The target is a glycosyltransferase family 2 protein from Bacillota: MSKVSIIVPIYKVENFLGRCINSIVNQSYKNLEIILVDDGSPDKCGVMIDEYKKSDSRIISLHKKNGGLSDARNYGMKYVTGEYVFFLDSDDYIELDTIEYLVENIKKTMLT

The starting binder is a nanobody, numbered sequentially along its chain: QVQLVESGGGLVQAGGSLRLSCTASGYTSGITYLAWYRQAPGKERELVAAIESDGSTMYADSVKGRFTISRDNTKNTVSLQMDSLKPEDTAVYYCNALVRLEEFGMDRLFWGQGTQVTVSS

Structure prediction before any mutation:
């Protein structure tokens, strides 16, 4: 089963972050590496991602000085070990079968 | 399918220089990110340097000022110039490419087989 690394750059989204992370944790596709990148958020996001890490071993919580969306995304790339990478905005969420659907479509098309 | 072939590794004395090269072949138009990682025995693999399609670069703190990443888009080659080498730079160095899968909403990572760099004191 291919590993999918999900990178979530996070800044000032404490009111949306819970639904974002929960949509990832509850995916039907289980072989996930969940990379949460706190981009120096001044709100509760930093504490929140450390709490989520305690409840799901697939989560890697990272903290960096604020540098913007692209910088946070590239910081997350340092920790990627998956075959596939999925970028998700921290104020958004995905359907519970999204990753499974995407992986199945890629394998059906055989892009190698 | 993207294949990555590294070259330029070897044995060098401390203070010396090496230039690593990685050539990408296959479906290279989708490459958005090229990088060098390294892994020393008993350690986790770490990012050394990366370069995006727009030319933006990133370096690990341990190599800043000593290593320079560059790419040649016409030859699909990424290079790592390694100067002022130290014994702690000894590792297997891996080329890495991130390829956008436009129709599938995900990116795919490809890795080279790695090239050994050994720095003797």
């Amino acid at each position: 089963m291919s590993k999918v690394s999900i990178i979530v750059p996070i800044y000032k989204v404490e009111n949306f972050l819970g639904r974002c992370i929960n949509s990832i944790v509850n995916q039907s596709y289980k072989n996930l590496e969940i990379i949460l990148v706190d981009d120096g958020s001044p709100d509760k996001c930093g504490v929140m991602i450390d709490e989520y890490k305690k409840s799901d071993s697939r989560i890697i919580s990272l903290h960096k000085k604020n540098g913007g969306l692209s910088d946070a995304r590239n910081y997350g790339m340092k920790y990627v070990t998956g075959e596939y990478v999925f970028f998700l905005d921290s104020d958004d969420y995905i359907e519970l079968d999204t990753i499974e659907y995407l992986v199945e479509n890629i394998k059906k098309t055989m892009l190698t | 399918q993207v294949q990555l072939v590294e070259s330029g590794g070897g044995l060098v004395q401390a203070g010396g220089s090496l230039r690593l090269s990685c050539t990408a072949s296959g479906y290279t138009s989708g490459i958005t990110y090229l990088a060098w990682y390294r892994q020393a025995p008993g350690k986790e693999r770490e990012l050394v340097a990366a370069i995006e399609s727009d030319g933006s670069t990133m370096y690990a703190d341990s190599v800043k000022g000593r290593f320079t990443i560059s790419r040649d888009n016409t030859k699909n080659t990424v290079s790592l110039q390694m100067d002022s080498l130290k014994p702690e730079d000894t590792a297997v160095y891996y080329c890495n490419a991130l390829v956008r899968l436009e129709e599938f909403g995900m990116d795919r990572l490809f890795w080279g087989q790695g090239t050994q760099v050994t720095v003797s004191s």

All structures and outcomes here are computed, and none has been tested experimentally.

## Mutant 1: L101D and G105S

In the binder's CDR3, L101 rests against target Y84 and I106, while G105 grazes target F86. Would I regret ordering L101D with G105S? Probably, since predicted binding gets worse, so the starting design stays.

D101 keeps I106 but loses Y84, and S105 still only grazes F86. A charge may sit poorly against these nonpolar surfaces, though either replacement could be responsible.

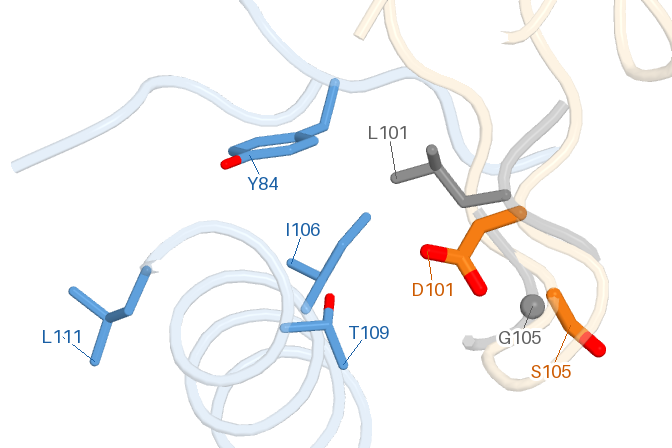
L101D and G105S near target Y84 and I106, with old side chains gray, new ones orange and target residues blue. The close-ups each come from a single predicted structure, whose polar contacts are dashed; the discussion ignores those that don't recur across predictions.

## Mutant 2: Y33Q and L109W

Binder Y33, in CDR1, lies against target M77. CDR3's L109 contacts target V80 and V85 and forms a backbone hydrogen bond with E83. Would Y33Q with L109W compromise the binder's hold? Yes, it is predicted to weaken severely, and both are dropped.

The model cannot place this mutant reliably. Tryptophan may be too bulky, or glutamine may cover M77 poorly.

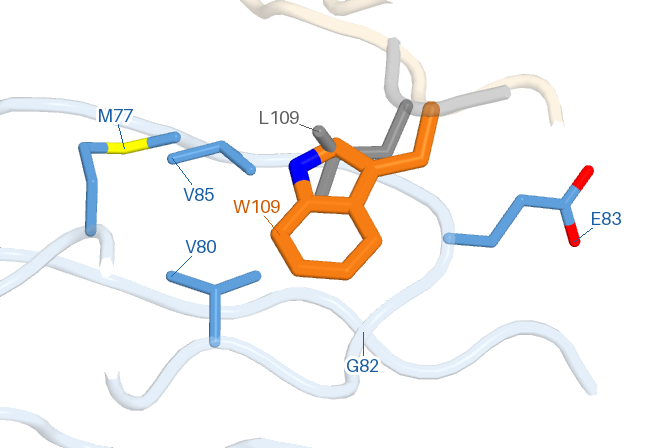
L109W with target M77, V80, E83 and V85.

## Mutant 3: Y33R and D107S

Binder Y33 covers target M77, and CDR3's D107 pairs backbone to backbone with target V85. After Y33R and D107S, how well does the nanobody bind? Better, the prediction says, making this the best design so far.

Both contacts persist, although binder E52 loses its hydrogen bond to target N74. Arginine's long stem may substitute for the ring, and serine removes a charge near nonpolar residues, but the contacts do not explain the gain.

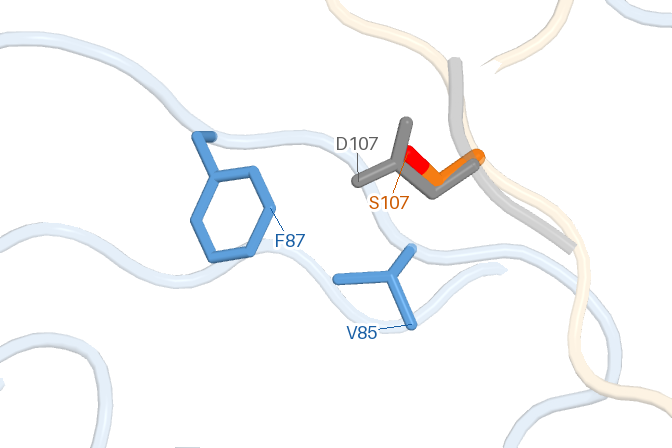
D107S beside target V85 and F87.

## Mutant 4: L109M

Binder L109 now touches target V85 and keeps its backbone bond to E83. Is L109M likely to hurt the interaction? No, it is predicted to help, and it joins the best design so far.

M109 retains both contacts and also reaches target M77. Its flexible, unbranched side chain probably fits this hydrophobic patch more fully.

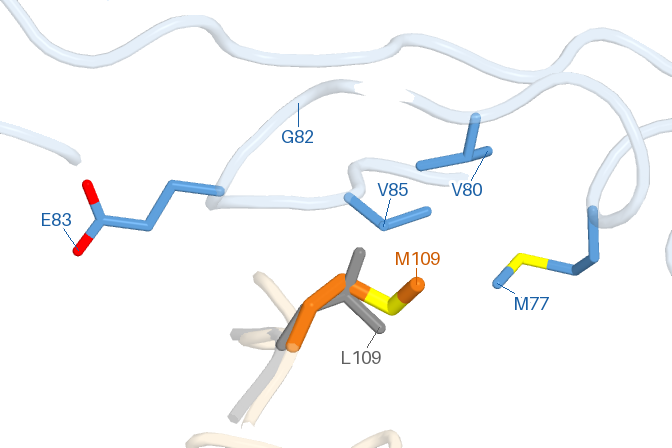
L109M among target M77, V80, E83 and V85.

## Mutant 5: E52T and G105I

Binder E52, in CDR2, leans on target N74, and G105 brushes target F86. Would you expect E52T with G105I to help engagement? No, predicted engagement is about the same, so neither is kept.

T52 nearly loses N74, while I105 settles against F86. The effects may cancel, or both may be small.

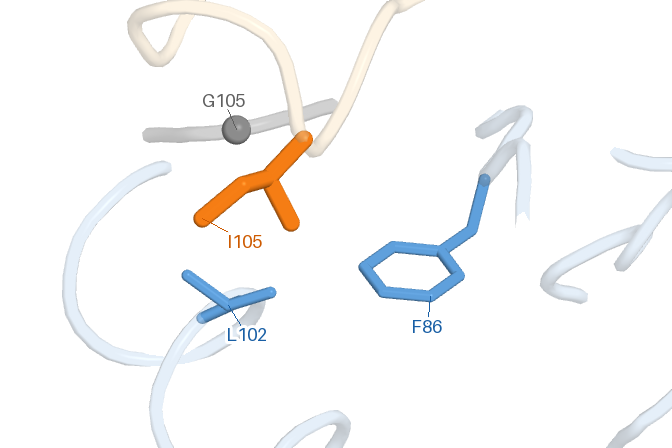
G105I near target F86 and L102.

## Mutant 6: S107N

Binder S107 meets target V85 through its backbone. Does S107N gain or lose affinity? Likely neither: predicted affinity holds, and serine stays.

N107 adds a hydrogen bond to V85's backbone and packs against V85 and F87. Binder M106 gains target V4, while binder R108 loses packing on E83. The main-chain pairing may matter more here than extra side-chain contacts.

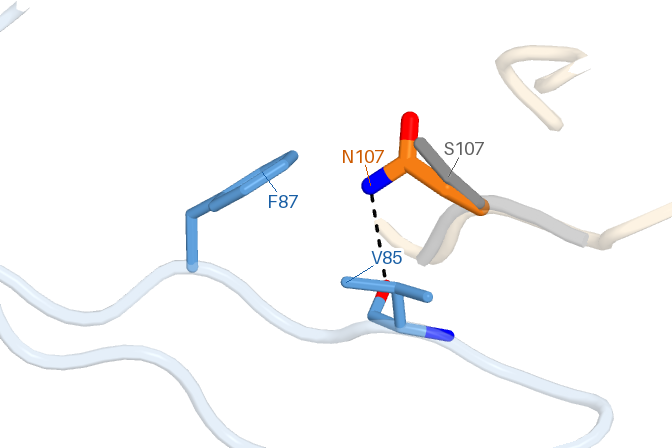
S107N beside target V85 and F87.

## Mutant 7: S107R and M109E

Binder S107 and M109 bond to the backbones of target V85 and E83, and M109 also contacts M77 and V85. Would I regret ordering S107R with M109E? Very likely, as predicted binding falls sharply. Both are discarded.

R107 keeps its bond and reaches target F87, but E109 retains only M77. A carboxylate in a hydrophobic patch near acidic E83 is a plausible cause, though the arginine may contribute.

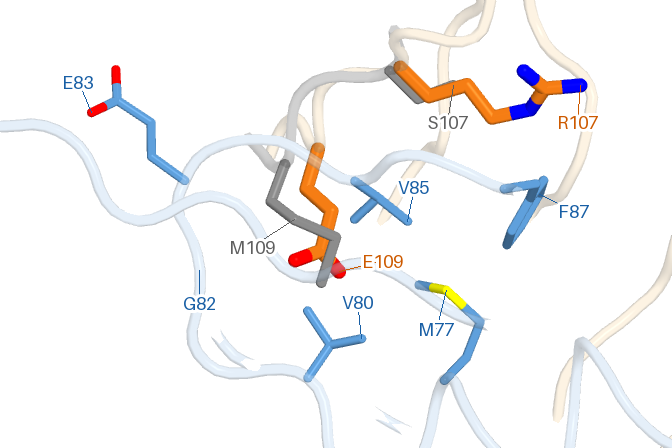
S107R and M109E with target M77, E83, V85 and F87.

## Mutant 8: F104Y

Binder F104, in CDR3, lies on a target helix at N105, I106 and T109. Would F104Y loosen the hold? Unlikely: the computed hold is about the same, and the replacement is not adopted.

Y104 keeps those contacts and hydrogen-bonds to T109. That bond may merely replace one with water.

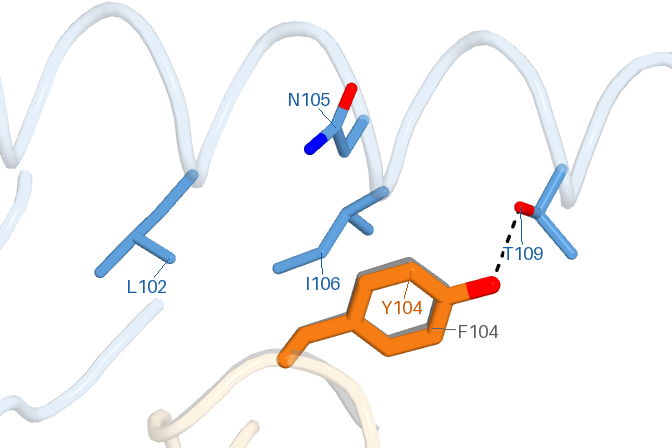
F104Y against target N105, I106 and T109.

## Mutant 9: L101G and F104V

Binder L101 contacts target Y84 and I106, and F104 covers the neighboring helix surface. After L101G and F104V, how well does it bind? About as well as before in the prediction, so the best design so far stands.

Both positions lose nearly all contact, and binder M106 leaves Y84. However, binder E102 and E103 reach target T109 and L102, respectively, and binder Q1 meets target T112. The loop seems able to compensate by rearranging.

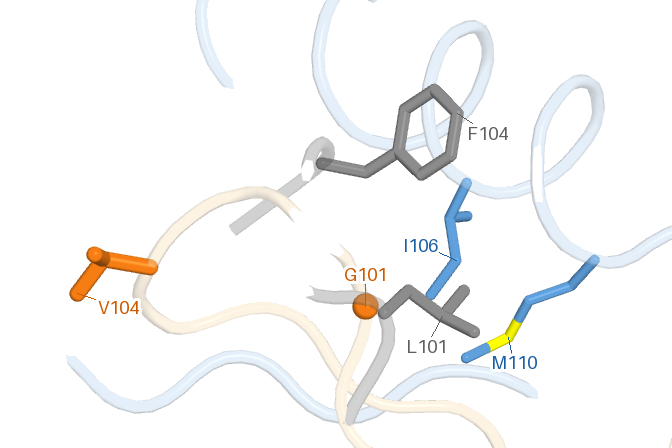
L101G and F104V near target I106 and M110, with the old binder laid onto the new pose.

## Mutant 10: L101V and R108S

Binder L101 touches target Y84 and I106. CDR3's R108 packs on target Y84 and E83 and forms a salt bridge with the latter. Is L101V with R108S likely to hurt the interaction? Yes, the model expects it to, and neither is kept.

V101 retains only I106 and S108 only Y84, while binder G105 gains a backbone bond to target F87. Since L101 could be removed in the previous mutant, the lost salt bridge is the likelier cause.

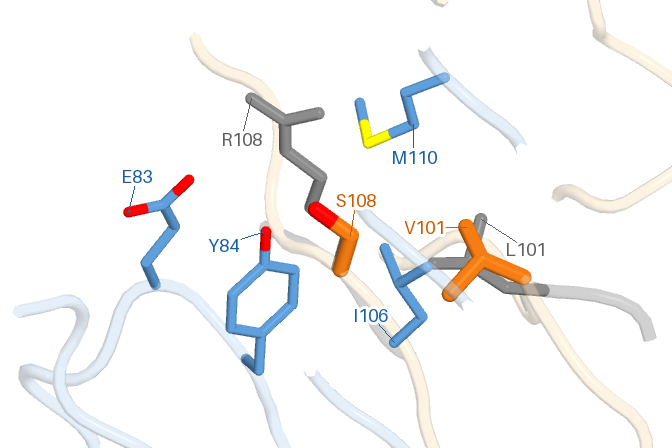
L101V and R108S with target E83, Y84 and I106.

## Mutant 11: R33K and F104W

Binder R33 rests on target M77, and F104 on target N105, I106 and T109. Would you expect R33K with F104W to help engagement? No, they are predicted to hinder it greatly, and both are set aside.

K33 leaves M77 to hydrogen-bond with target N74, which binder E52 no longer packs against. W104 trades T109 for target L102. Position 104 has been tolerant, so uncovering M77 is the stronger suspect.

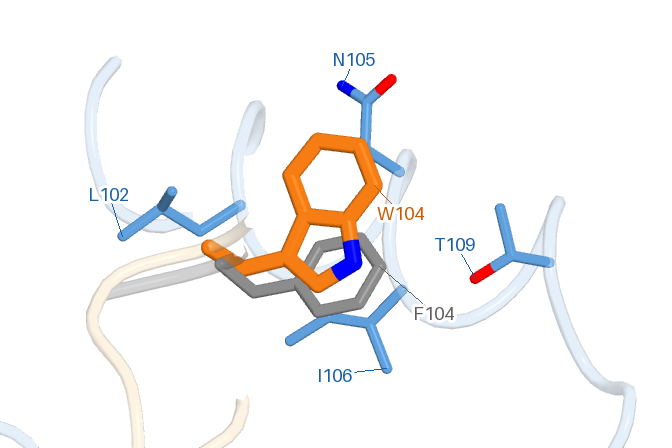
F104W beside target L102, N105, I106 and T109.

## Mutant 12: E52L and F104R

Binder E52 contacts target N74, and F104 sits on the helix around target I106. Does E52L with F104R gain or lose affinity? It is predicted to gain, and becomes the best design so far.

L52 stays on N74. R104 only skims target F86 and L102, while binder E103 moves onto target L102, N105 and I106. The benefit could come from that rearrangement or from an uncharged side chain beside N74.

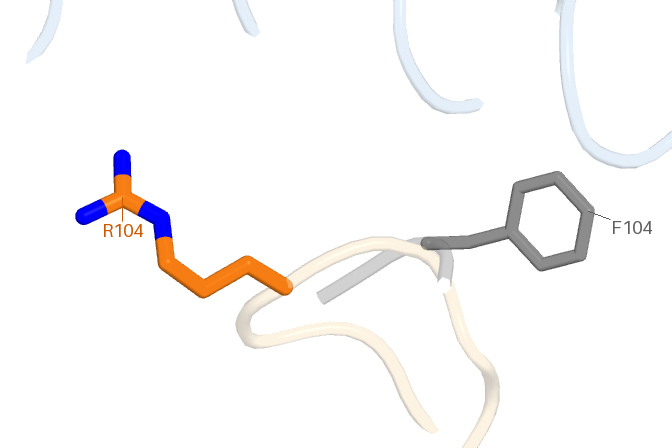
F104R, with the old binder laid onto the new pose and no target residue close enough to draw.

## Mutant 13: E103D

Binder E103, in CDR3, now lies across target L102, N105 and I106. Would I regret ordering E103D? Not really, since predicted binding is essentially unchanged. Glutamate stays.

The shorter D103 makes no lasting contact, while binder M106 picks up target I99. E103's packing therefore seems dispensable.

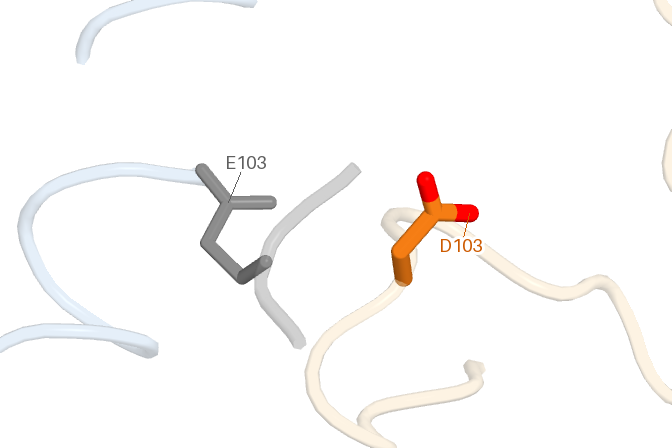
E103D, with the old binder laid onto the new pose and no target residue near enough to show.

## Mutant 14: R33G

Binder R33 still covers target M77. Would R33G compromise the hold? Yes, the predicted loss is large, so arginine remains.

G33 has no stable contact, and binder E103 also comes off its helix. This single replacement suggests that covering M77 helps seat the whole binder.

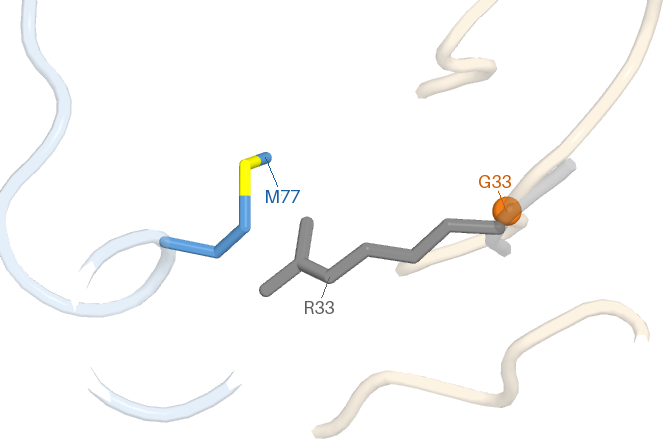
R33G beside target M77.

## Mutant 15: M58V and R108G

Binder M58, in CDR2, spans target N74 and K78. R108 forms its salt bridge with target E83 and touches Y84 and M110. After M58V and R108G, how well does it bind? Less well, according to the model, and neither is carried forward.

V58 keeps only K78, and G108 hardly reaches E83 or Y84, although binder E103 gains a hydrogen bond to target I106's backbone. Losing the salt bridge again accompanies a decline, but the shorter V58 may share the blame.

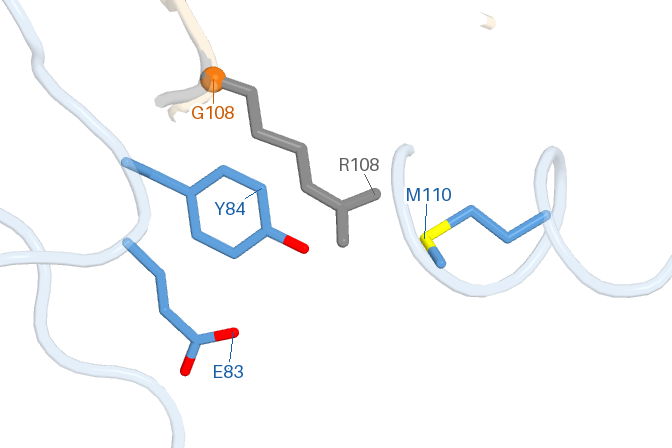
R108G with target E83, Y84 and M110.

## Mutant 16: E103L and M106T

Binder E103 contacts target L102, N105 and I106, while CDR3's M106 nestles among target V4, Y84, F86, L102 and I106. Is E103L with M106T likely to hurt the interaction? Yes, the predicted damage is severe, and both are dropped.

L103 makes only glancing contact, and T106 keeps just F86 and I106. The binder shifts, losing its packing on target N74 and K78, and R33 trades packing on M77 for hydrogen bonds to the target backbone. Since position 103 tolerated aspartate, an underfilled pocket around T106 is the likelier explanation.

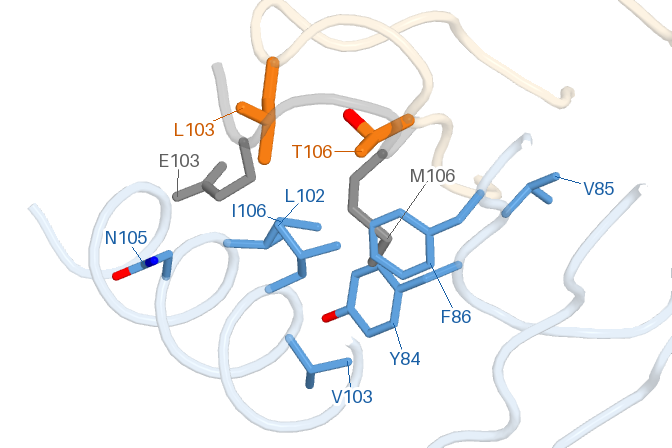
E103L and M106T with target Y84, F86, L102 and I106.

## What the target wants

The best design overall is mutant 12, which carries Y33R, E52L, F104R, D107S and L109M. It has a confidently modelled interface and is predicted to bind far better than the start.

Its sequence is: QVQLVESGGGLVQAGGSLRLSCTASGYTSGITRLAWYRQAPGKERELVAAILSDGSTMYADSVKGRFTISRDNTKNTVSLQMDSLKPEDTAVYYCNALVRLEERGMSRMFWGQGTQVTVSS

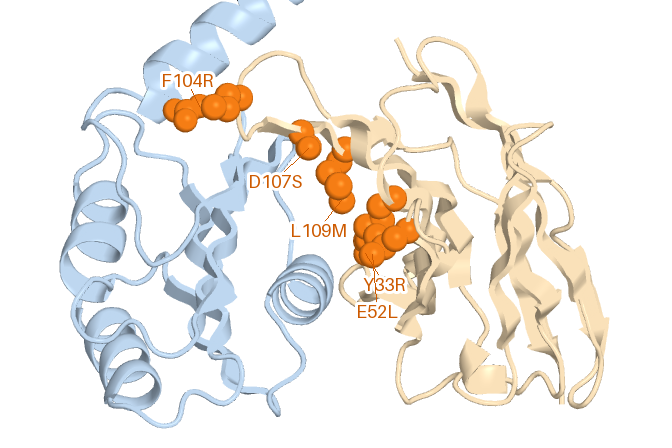
The final complex, with the target pale blue, the binder pale orange and side chains that differ from the start as orange spheres.

The predictions favor a CDR3 that pairs with the target's strand, through backbone bonds from binder 105, 107 and 109 to target F87, V85 and E83. They favor methionine at binder 106, filling the pocket between strand and helix, and arginine at 108, facing target E83. Target M77 appears to need cover from a large side chain at binder 33, such as arginine, and from flexible methionine at 109. Binder L98 also lies on this patch, though it was never varied, and binder L47, L52 and M58 cover target N74 and K78.

Binder positions 103 and 104 look more forgiving, and extra hydrogen bonds alone bring no predicted gain. The clearest thing to avoid is stripping the side chain from position 33. On evidence from paired replacements, the predictions also disfavor glutamine or lysine there, shortening 106 or 108, aspartate at 101, and glutamate or tryptophan at 109.